# A minibinder on the strands of dethiobiotin synthetase BioD

A lone glutamate stands out in this site, between a hydrophobic strand and a glycine-rich loop. It belongs to the target, the ATP-dependent dethiobiotin synthetase BioD from Mycobacteriales, and the binder is a 66-residue miniprotein.

Target sequence: LPPLGRDEAVAVVRQASGAVLVEGAGGVLVRLGVDRNRTPFTLVDLAADLDAPVVVVADPALGTLNHTELTVRALEAGGVACAGIVLSRWPDAPGLAERCNLDDLPEVTGVPIVGRIPDGAAALPPARFAAAAPSWFDGAWLSARSRR

Starting binder sequence: MKIYKEIKGKINGIIIFVYADKNIEDIQDIPENFKHFLISKGITKLTIFQFTPNKITIYEFDEDDD

All structures and binding effects described here are computed, not measured.

In the starting model, the binder's second strand pairs with target strands around Val22 and Val55, its third strand runs alongside target Ala19 to Glu23, and its helix lies near target Phe129. Binder Tyr19 and Gln50 both hydrogen-bond to Glu23, the lone glutamate. Each step makes replacements in the best design so far and is compared with that design.

## The second strand and its surroundings

Step 1. Ile16Met, Ala20Arg and Asn54Trp in the binder weaken predicted binding to the target. Met16 reaches further into a hydrophobic pocket, adding target Leu43 and Leu46. Arg20 hydrogen-bonds to target His67 but leaves Ala58 and Thr68, while Trp54 gives up the asparagine's hydrogen bond to the target Leu4 backbone. These losses may outweigh the new contacts, and the starting design stays in place.

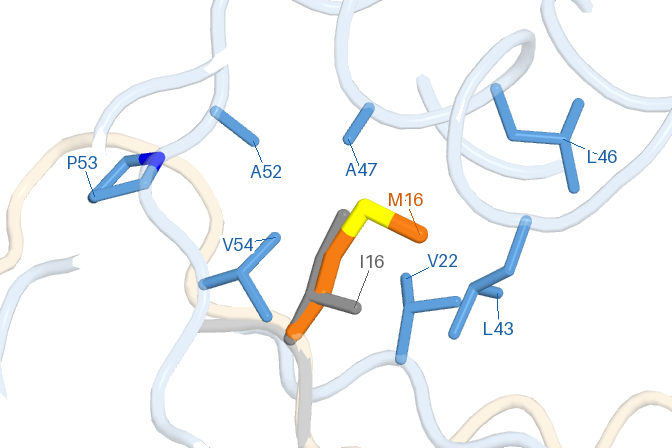
Ile16Met near target Val22, Leu43, Leu46 and Val54, with the old side chain gray, the new one orange and target residues blue. Only one of the repeated predictions is pictured each time, with dashes for its possible hydrogen bonds; the text goes by what most predictions agree on, which may be fewer bonds.

Step 2. With Ile15Phe, Ser40Asn and Lys41Leu, the binder's modelled hold on the target is essentially unchanged. Phe15 keeps the backbone bonds to target Val20 and Val22 and trades packing on Leu21 for Pro53. On the helix, Asn40 settles against target Ala130, and Leu41 loses a marginal contact with Pro134. The exchanges appear to balance, and none is kept.

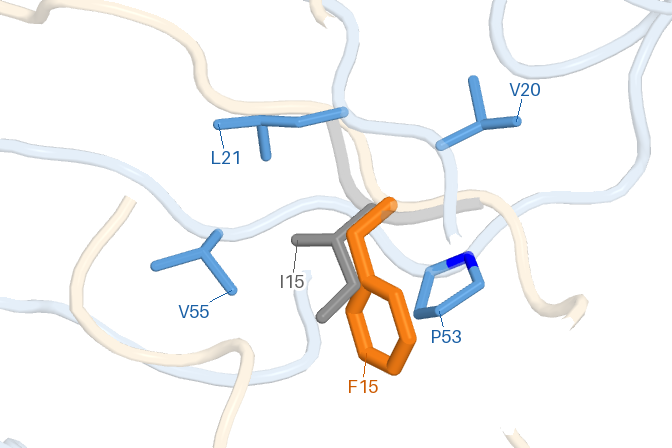
Ile15Phe with target Val20, Leu21, Pro53 and Val55.

Step 3. After Ile14Ala and Tyr19Gln, the predicted complex stays about as stable as before. Ala14 only grazes target Val20 and Ala52, where isoleucine packed. Gln19 retains target Val57 but lets go of Glu23, and the binder shifts. Neither large side chain seems essential in this design, which continues without the replacements.

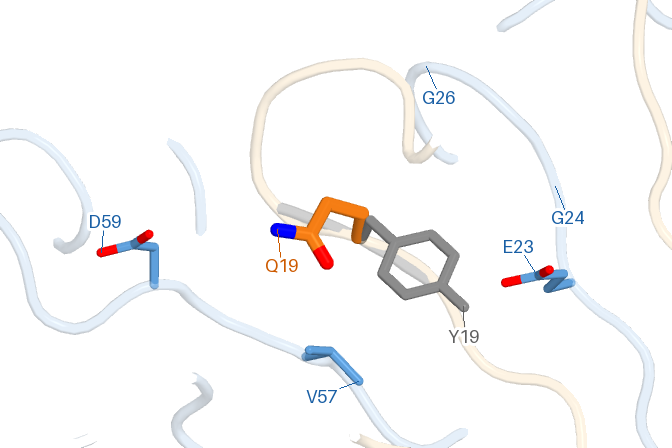
Tyr19Gln with target Glu23, Gly24, Gly26 and Val57.

Step 4. When Ile14Gly and Asp26Arg are modelled, the complex is largely unaffected. Removing the side chain at position 14 again leaves only faint contact with target Val20 and Ala52. In the helix, Arg26 lies on target Ala25 instead of Arg89, which would repel it. The pair is not carried forward.

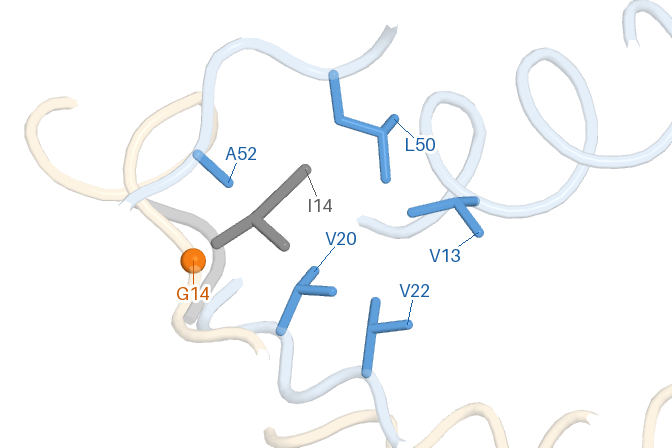
Ile14Gly with target Val13, Val20, Leu50 and Ala52.

Step 5. Predicted binding after Ile14Tyr, Ala20Leu and His36Gln remains comparable. Tyr14 extends to target Val13, Arg14 and Leu50, Leu20 gains target Val56 but loses Thr68, and Gln36 meets target Pro126 as histidine did. The binder shifts without benefit, so the starting design stands. Position 14 has now accepted everything from glycine to tyrosine, suggesting that its packing matters little.

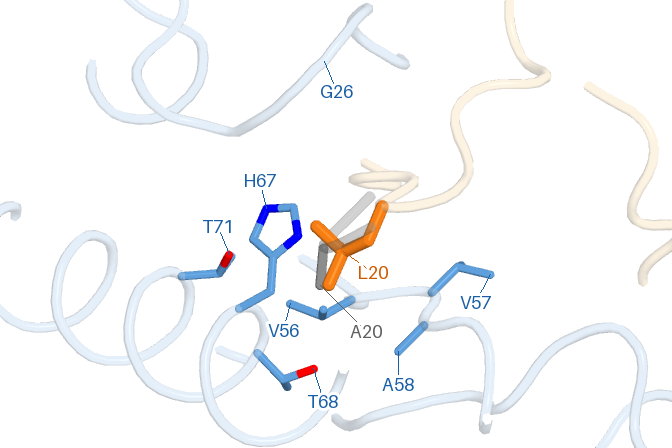
Ala20Leu with target Val56, Ala58, His67 and Thr68.

## Strand and helix positions around the central sheet

Step 6. Predicted affinity after Pro31Arg and Ile56Glu is improved. Proline had no steady target contact, whereas Arg31 forms a salt bridge from the helix to target Glu23. Glu56, on the fourth strand, gives up packing on target Val12 and scarcely reaches Leu4. The binder repositions, bringing its N-terminal residues against target Ala19, Ala83 and Trp141. Pairing the glutamate's charge is a plausible source of the gain, although neither replacement is tested alone. Both enter the best design so far.

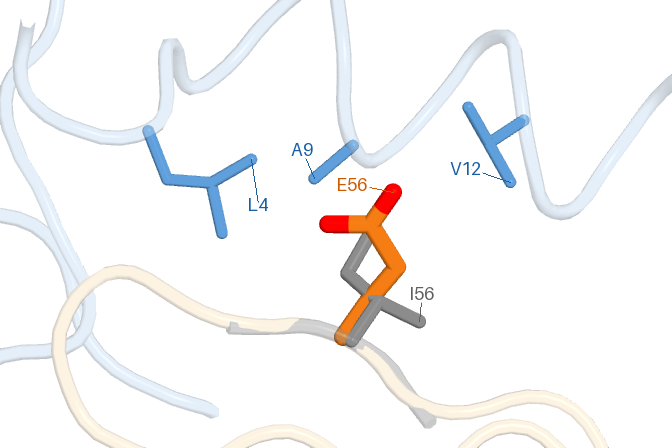
Ile56Glu with target Leu4, Ala9 and Val12.

Step 7. Val18Ala and Ala20Met in the binder strengthen predicted binding. Ala18 sheds the valine's packing on target Val28, Leu43 and Val54 but keeps its backbone bonds to Val55 and Val57. Met20 adds target Val56 and Thr68 to the contacts with Ala58 and His67. New backbone bonds also join binder Phe17 and Tyr19 to target Gly24, and Tyr19 to Gly26. A smaller residue at 18 may let the glycine-rich loop close against the strand while methionine fills the adjoining space. Both replacements are carried forward.

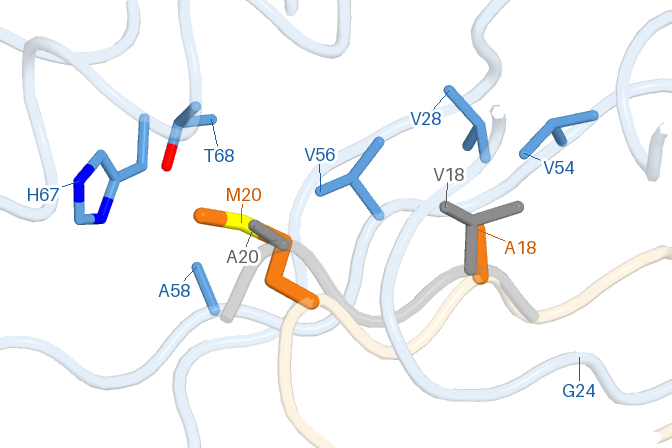
Val18Ala and Ala20Met with target Gly24, Val28, Val54, Val56, His67 and Thr68.

Step 8. With Phe17Leu and Phe34Leu, the modelled hold loosens sharply. Leu17 keeps its backbone bonds and touches target Glu23 but loses Leu21 and Val57. On the helix, Leu34 retains only target Leu21, leaving Phe137, Trp141 and Leu142, and the binder shifts. Leucine is probably too small to replace the rings across this broad hydrophobic surface, and the pair is dropped.

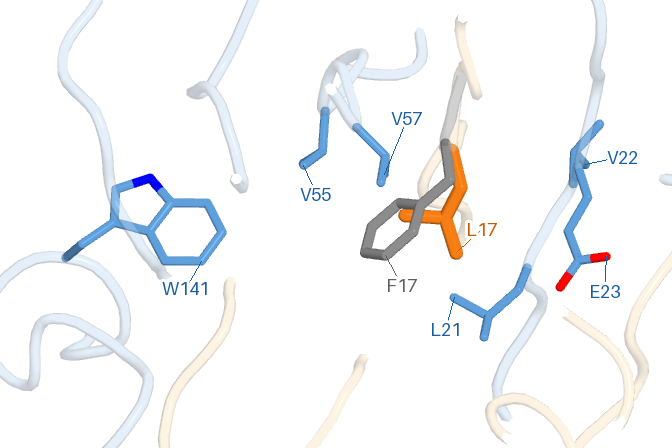
Phe17Leu with target Leu21, Glu23, Val55 and Val57.

Step 9. Owing to Tyr19Phe and Phe49Arg, the predicted complex weakens greatly. No reliable pose emerges, so only the old contacts are informative. Phe19 lacks the hydroxyl that can bond to target Glu23, although step 3 tolerated losing that bond. Arg49 is the likelier cause, since it brings a charge to where phenylalanine covered target Val12, Val13, Ala16 and Val20. Neither is kept.

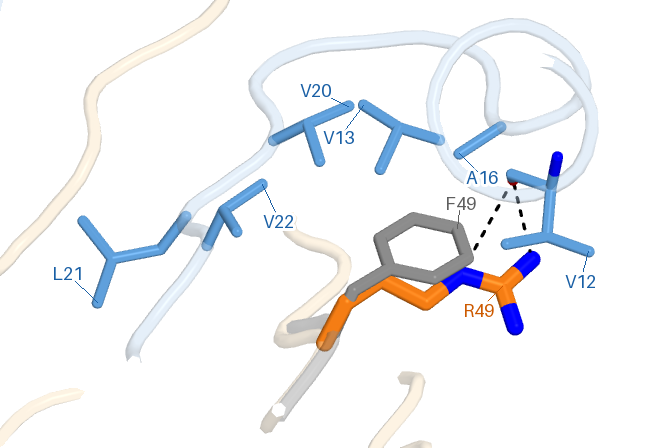
Phe49Arg with target Val12, Val13, Ala16 and Val20.

Step 10. When Asn12Tyr, Ile15Val and Ala18Asp are modelled, the complex is strongly destabilized. Tyr12 gains packing near target Val13 but loses the hydrogen bond to the Gly18 backbone. Val15 loses its backbone bond to target Val20 and its packing on Leu21, Val55 and Trp141. In a shifted pose, Asp18 hydrogen-bonds to target His67, Thr68 and Thr71 but no longer pairs with Val55. The new polar bonds apparently cannot repay the disrupted strand pairing, and the set is discarded.

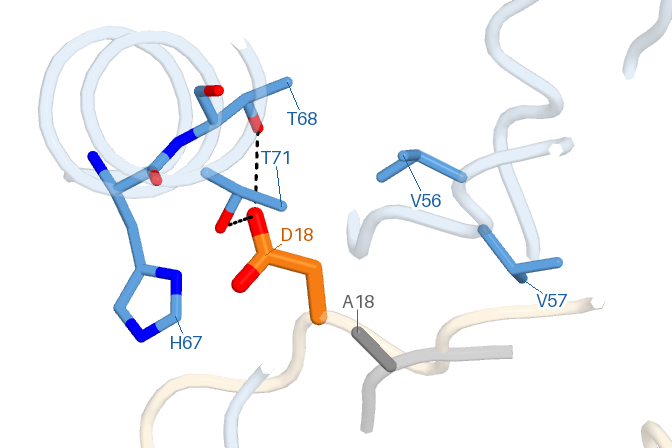
Ala18Asp with target Val57, His67, Thr68 and Thr71, the old binder laid onto the new pose.

Step 11. Predicted binding after Ala18Ile and Lys41Phe deteriorates markedly. Ile18 packs on target Val28, Val54 and Leu75 with its backbone bonds intact, while Phe41 loses the lysine's hydrogen bond to the target Gly139 backbone. The binder moves, and its N-terminus leaves target Pro53 and Ala83. The result fits a preference for a small residue at 18, though the change at 41 may contribute. Both are set aside.

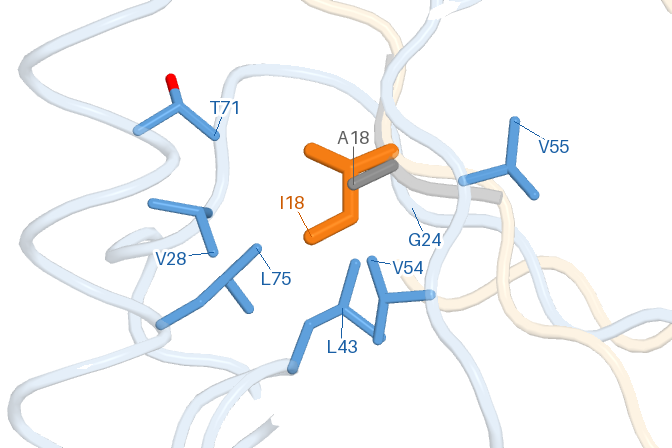
Ala18Ile with target Val28, Val54, Val55 and Leu75.

## The helix face and the third strand

Step 12. Predicted affinity after Phe17Ile, Ile30Thr and Phe49Ile is reduced. Ile17 loses target Val55 and Val57, and Ile49 loses target Ala16. On the helix, Thr30 keeps target Val57 and Ile117 but not Ser88. Shorter, branched side chains seem to cover the hydrophobic surfaces less well than phenylalanine, and the best design so far is retained.

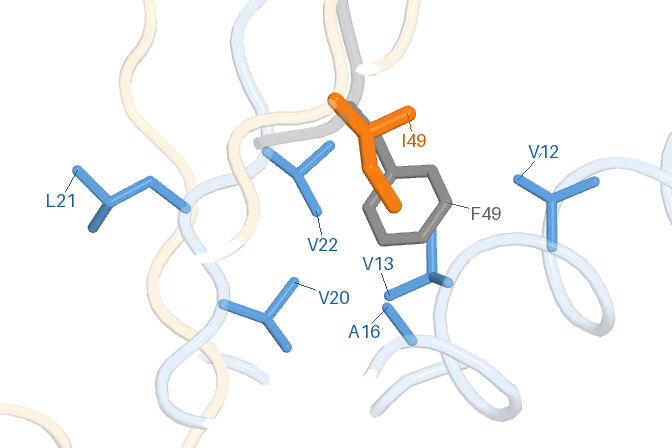
Phe49Ile with target Val12, Val13, Ala16 and Val20.

Step 13. Ile30Leu and His36Ile in the binder greatly weaken predicted binding. Leu30 stays on target Ile117 but exchanges Val57 and Ser88 for Ala122 and Phe129. Ile36 meets target Pro126 instead of Phe129 and Ala130. The helix appears to slip from its seat as the pose shifts, and neither replacement is kept.

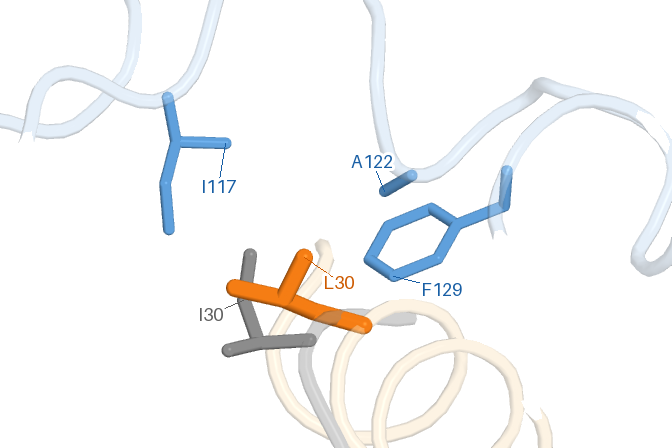
Ile30Leu with target Ile117, Ala122 and Phe129, the old binder laid onto the new pose.

Step 14. With Ile30Thr and Ile48Leu, the modelled hold is about the same. Thr30 again keeps target Val57 and Ile117, and Leu48 contacts target Leu21 and Glu23 as isoleucine did. Binder Gln50 loses its bond to Glu23, while binder Asp26 gains one to target Ser88. The pair is not adopted, but its neutrality suggests that the loss in step 12 comes mainly from replacing one or both phenylalanines.

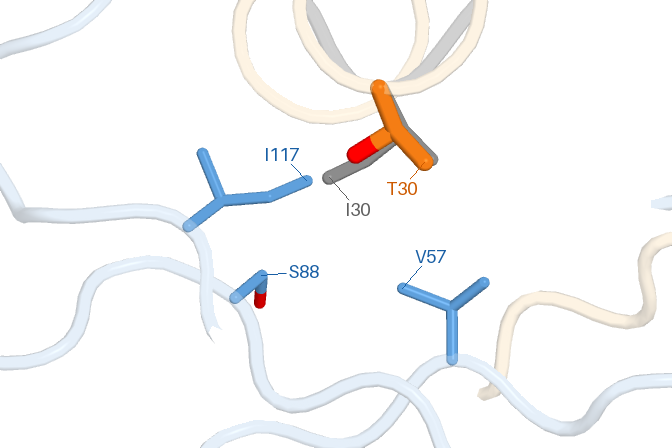
Ile30Thr with target Val57, Ser88 and Ile117.

Step 15. Owing to Ile16Met and Phe49Trp, the predicted complex weakens. Met16 gains target Leu46 but loses Ala52. Trp49 hydrogen-bonds to the target Val12 backbone yet leaves Ala16 and Val20, and binder Glu56 comes close to the like-charged target Glu8. Both side chains remain hydrophobic, so shape may be the problem. The pair is rejected.

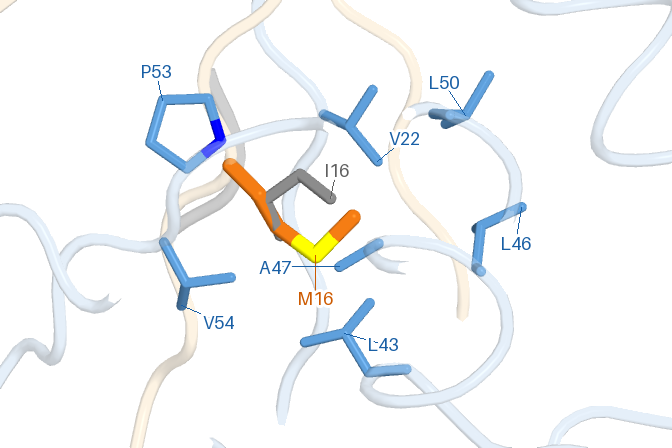
Ile16Met with target Val22, Leu43, Leu46 and Val54.

## Strand pairing and helix contacts

Step 16. When Gly13Val and Ile14Val are modelled, the complex is severely destabilized. Val13 loses the glycine's backbone bond to target Gly18, and neighbouring binder Asn12 loses its bond there too. Val14 keeps target Ala52 but not Val20. Given the earlier tolerance at 14, crowding by a side chain at 13 is the likelier explanation. Neither replacement survives.

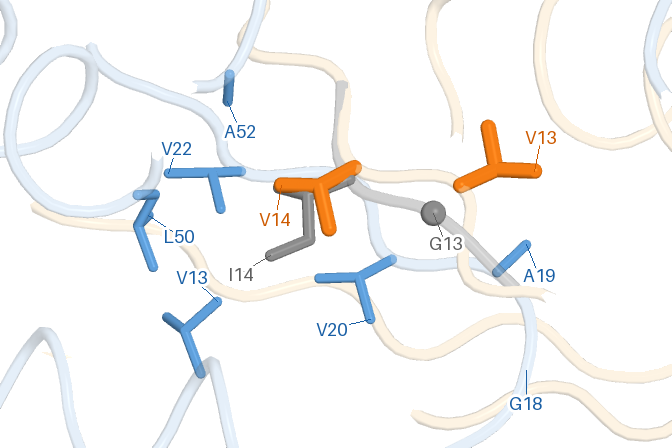
Gly13Val and Ile14Val with target Gly18, Ala19, Val20 and Ala52.

Step 17. Predicted binding after Tyr19Asn and Ser40Trp deteriorates steeply. Asn19 still hydrogen-bonds to target Glu23 but loses packing on Ala25 and Val57 and the backbone bonds to Gly24, Gly26 and Gly27. Trp40 adds target Leu142, and the binder shifts. Glutamine was tolerated at 19 before those loop bonds formed, so the ring may matter more now, or the bulky Trp40 may displace the helix. Both are dropped.

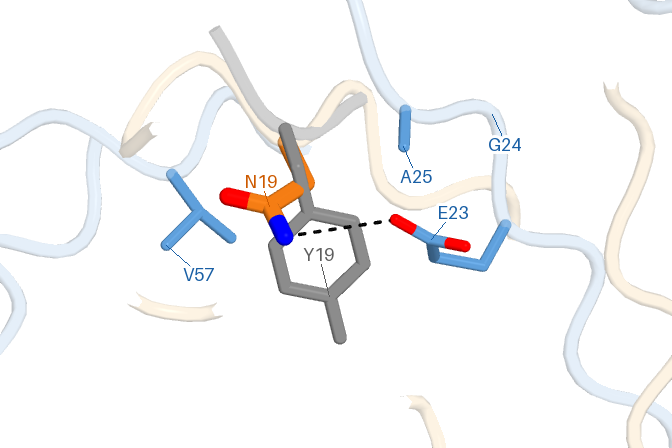
Tyr19Asn with target Glu23, Gly24, Ala25 and Val57.

Step 18. Predicted affinity after Ile16Tyr and Asp29Ile is much reduced. Tyr16 keeps most of the pocket contacts but loses the backbone bonds to target Pro53 and Val55. Ile29 touches target Ala122 just as aspartate did. The ring at 16 probably pushes the paired strands apart, and the replacements are not retained.

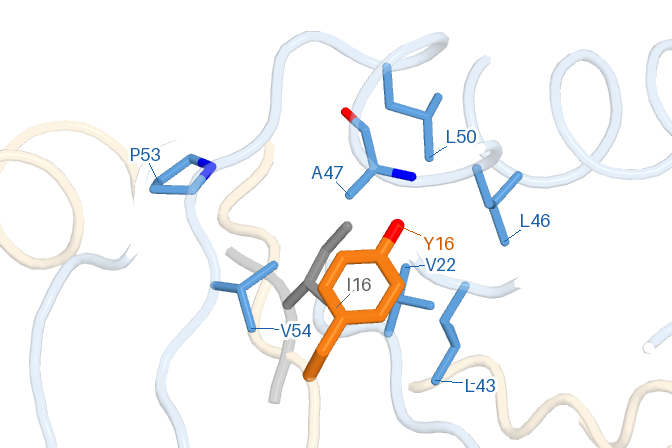
Ile16Tyr with target Val22, Leu43, Pro53 and Val54.

Step 19. Tyr4Phe, Asp29Thr and Asn33Ala in the binder strengthen predicted binding. Phe4 keeps target Ala19 and Leu142 while losing a hydrogen bond to the Val20 backbone. Thr29 moves from target Ala122 to Phe129. Ala33 gives up target Ile117 and Ala133 but stays against Phe129, Trp136 and Phe137, and binder His36 gains Ala133. Removing a polar amide from this aromatic patch may help the helix sit closely, though the replacements cannot be credited separately. All three are kept.

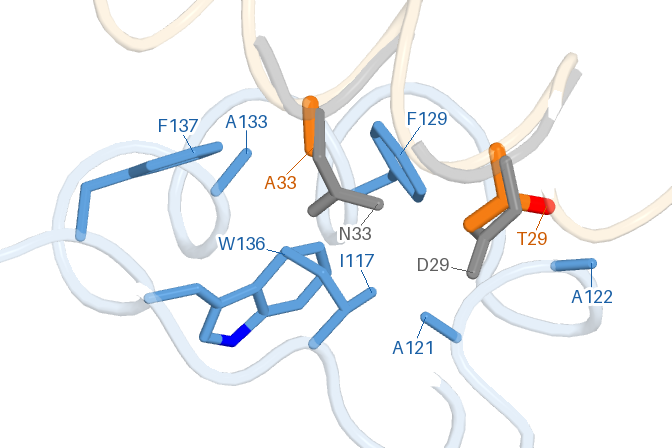
Asn33Ala and Asp29Thr with target Ala122, Phe129, Trp136 and Phe137.

## The interface as a whole

The best design overall comes from step 19 and carries Tyr4Phe, Val18Ala, Ala20Met, Asp29Thr, Pro31Arg, Asn33Ala and Ile56Glu. Its predicted binding is far better than that of the starting design, and its interface is modelled with confidence.

Final binder sequence: MKIFKEIKGKINGIIIFAYMDKNIEDIQTIREAFKHFLISKGITKLTIFQFTPNKETIYEFDEDDD

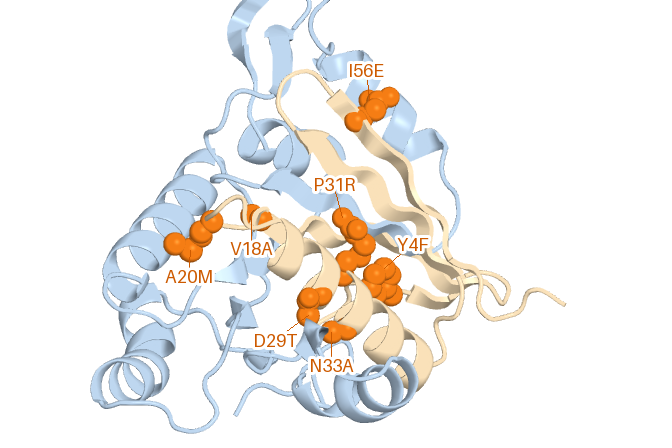
The final complex, with the target pale blue, the binder pale orange and side chains that differ from the start shown as orange spheres.

The predictions favor, above all, unbroken backbone pairing between binder residues 11 to 21 and the target's strands and glycine-rich loop. Along that stretch they favor glycine at 13, isoleucine at 16 in the pocket lined by target Val22, Leu43 and Val54, phenylalanine at 17, alanine at 18, tyrosine at 19, and methionine at 20 near target His67. Position 14 is permissive. On the third strand, binder Phe49 and Phe51 cover the hydrophobic surface around target Val13.

On the helix, the models favor arginine at 31 to pair with target Glu23, and a branched residue at 30, isoleucine or threonine, against target Ile117. They also favor a small nonpolar residue at 33 beside binder Phe34 and Phe37, facing the aromatic patch of target Phe129, Trp136, Phe137 and Trp141.

Because the replacements come in groups, these preferences are inferences. The predictions argue against added bulk at 13, 16 or 18, charge at 18 or 49, smaller substitutes for the phenylalanines at 17, 34 and 49, and any new side-chain contact that costs backbone pairing.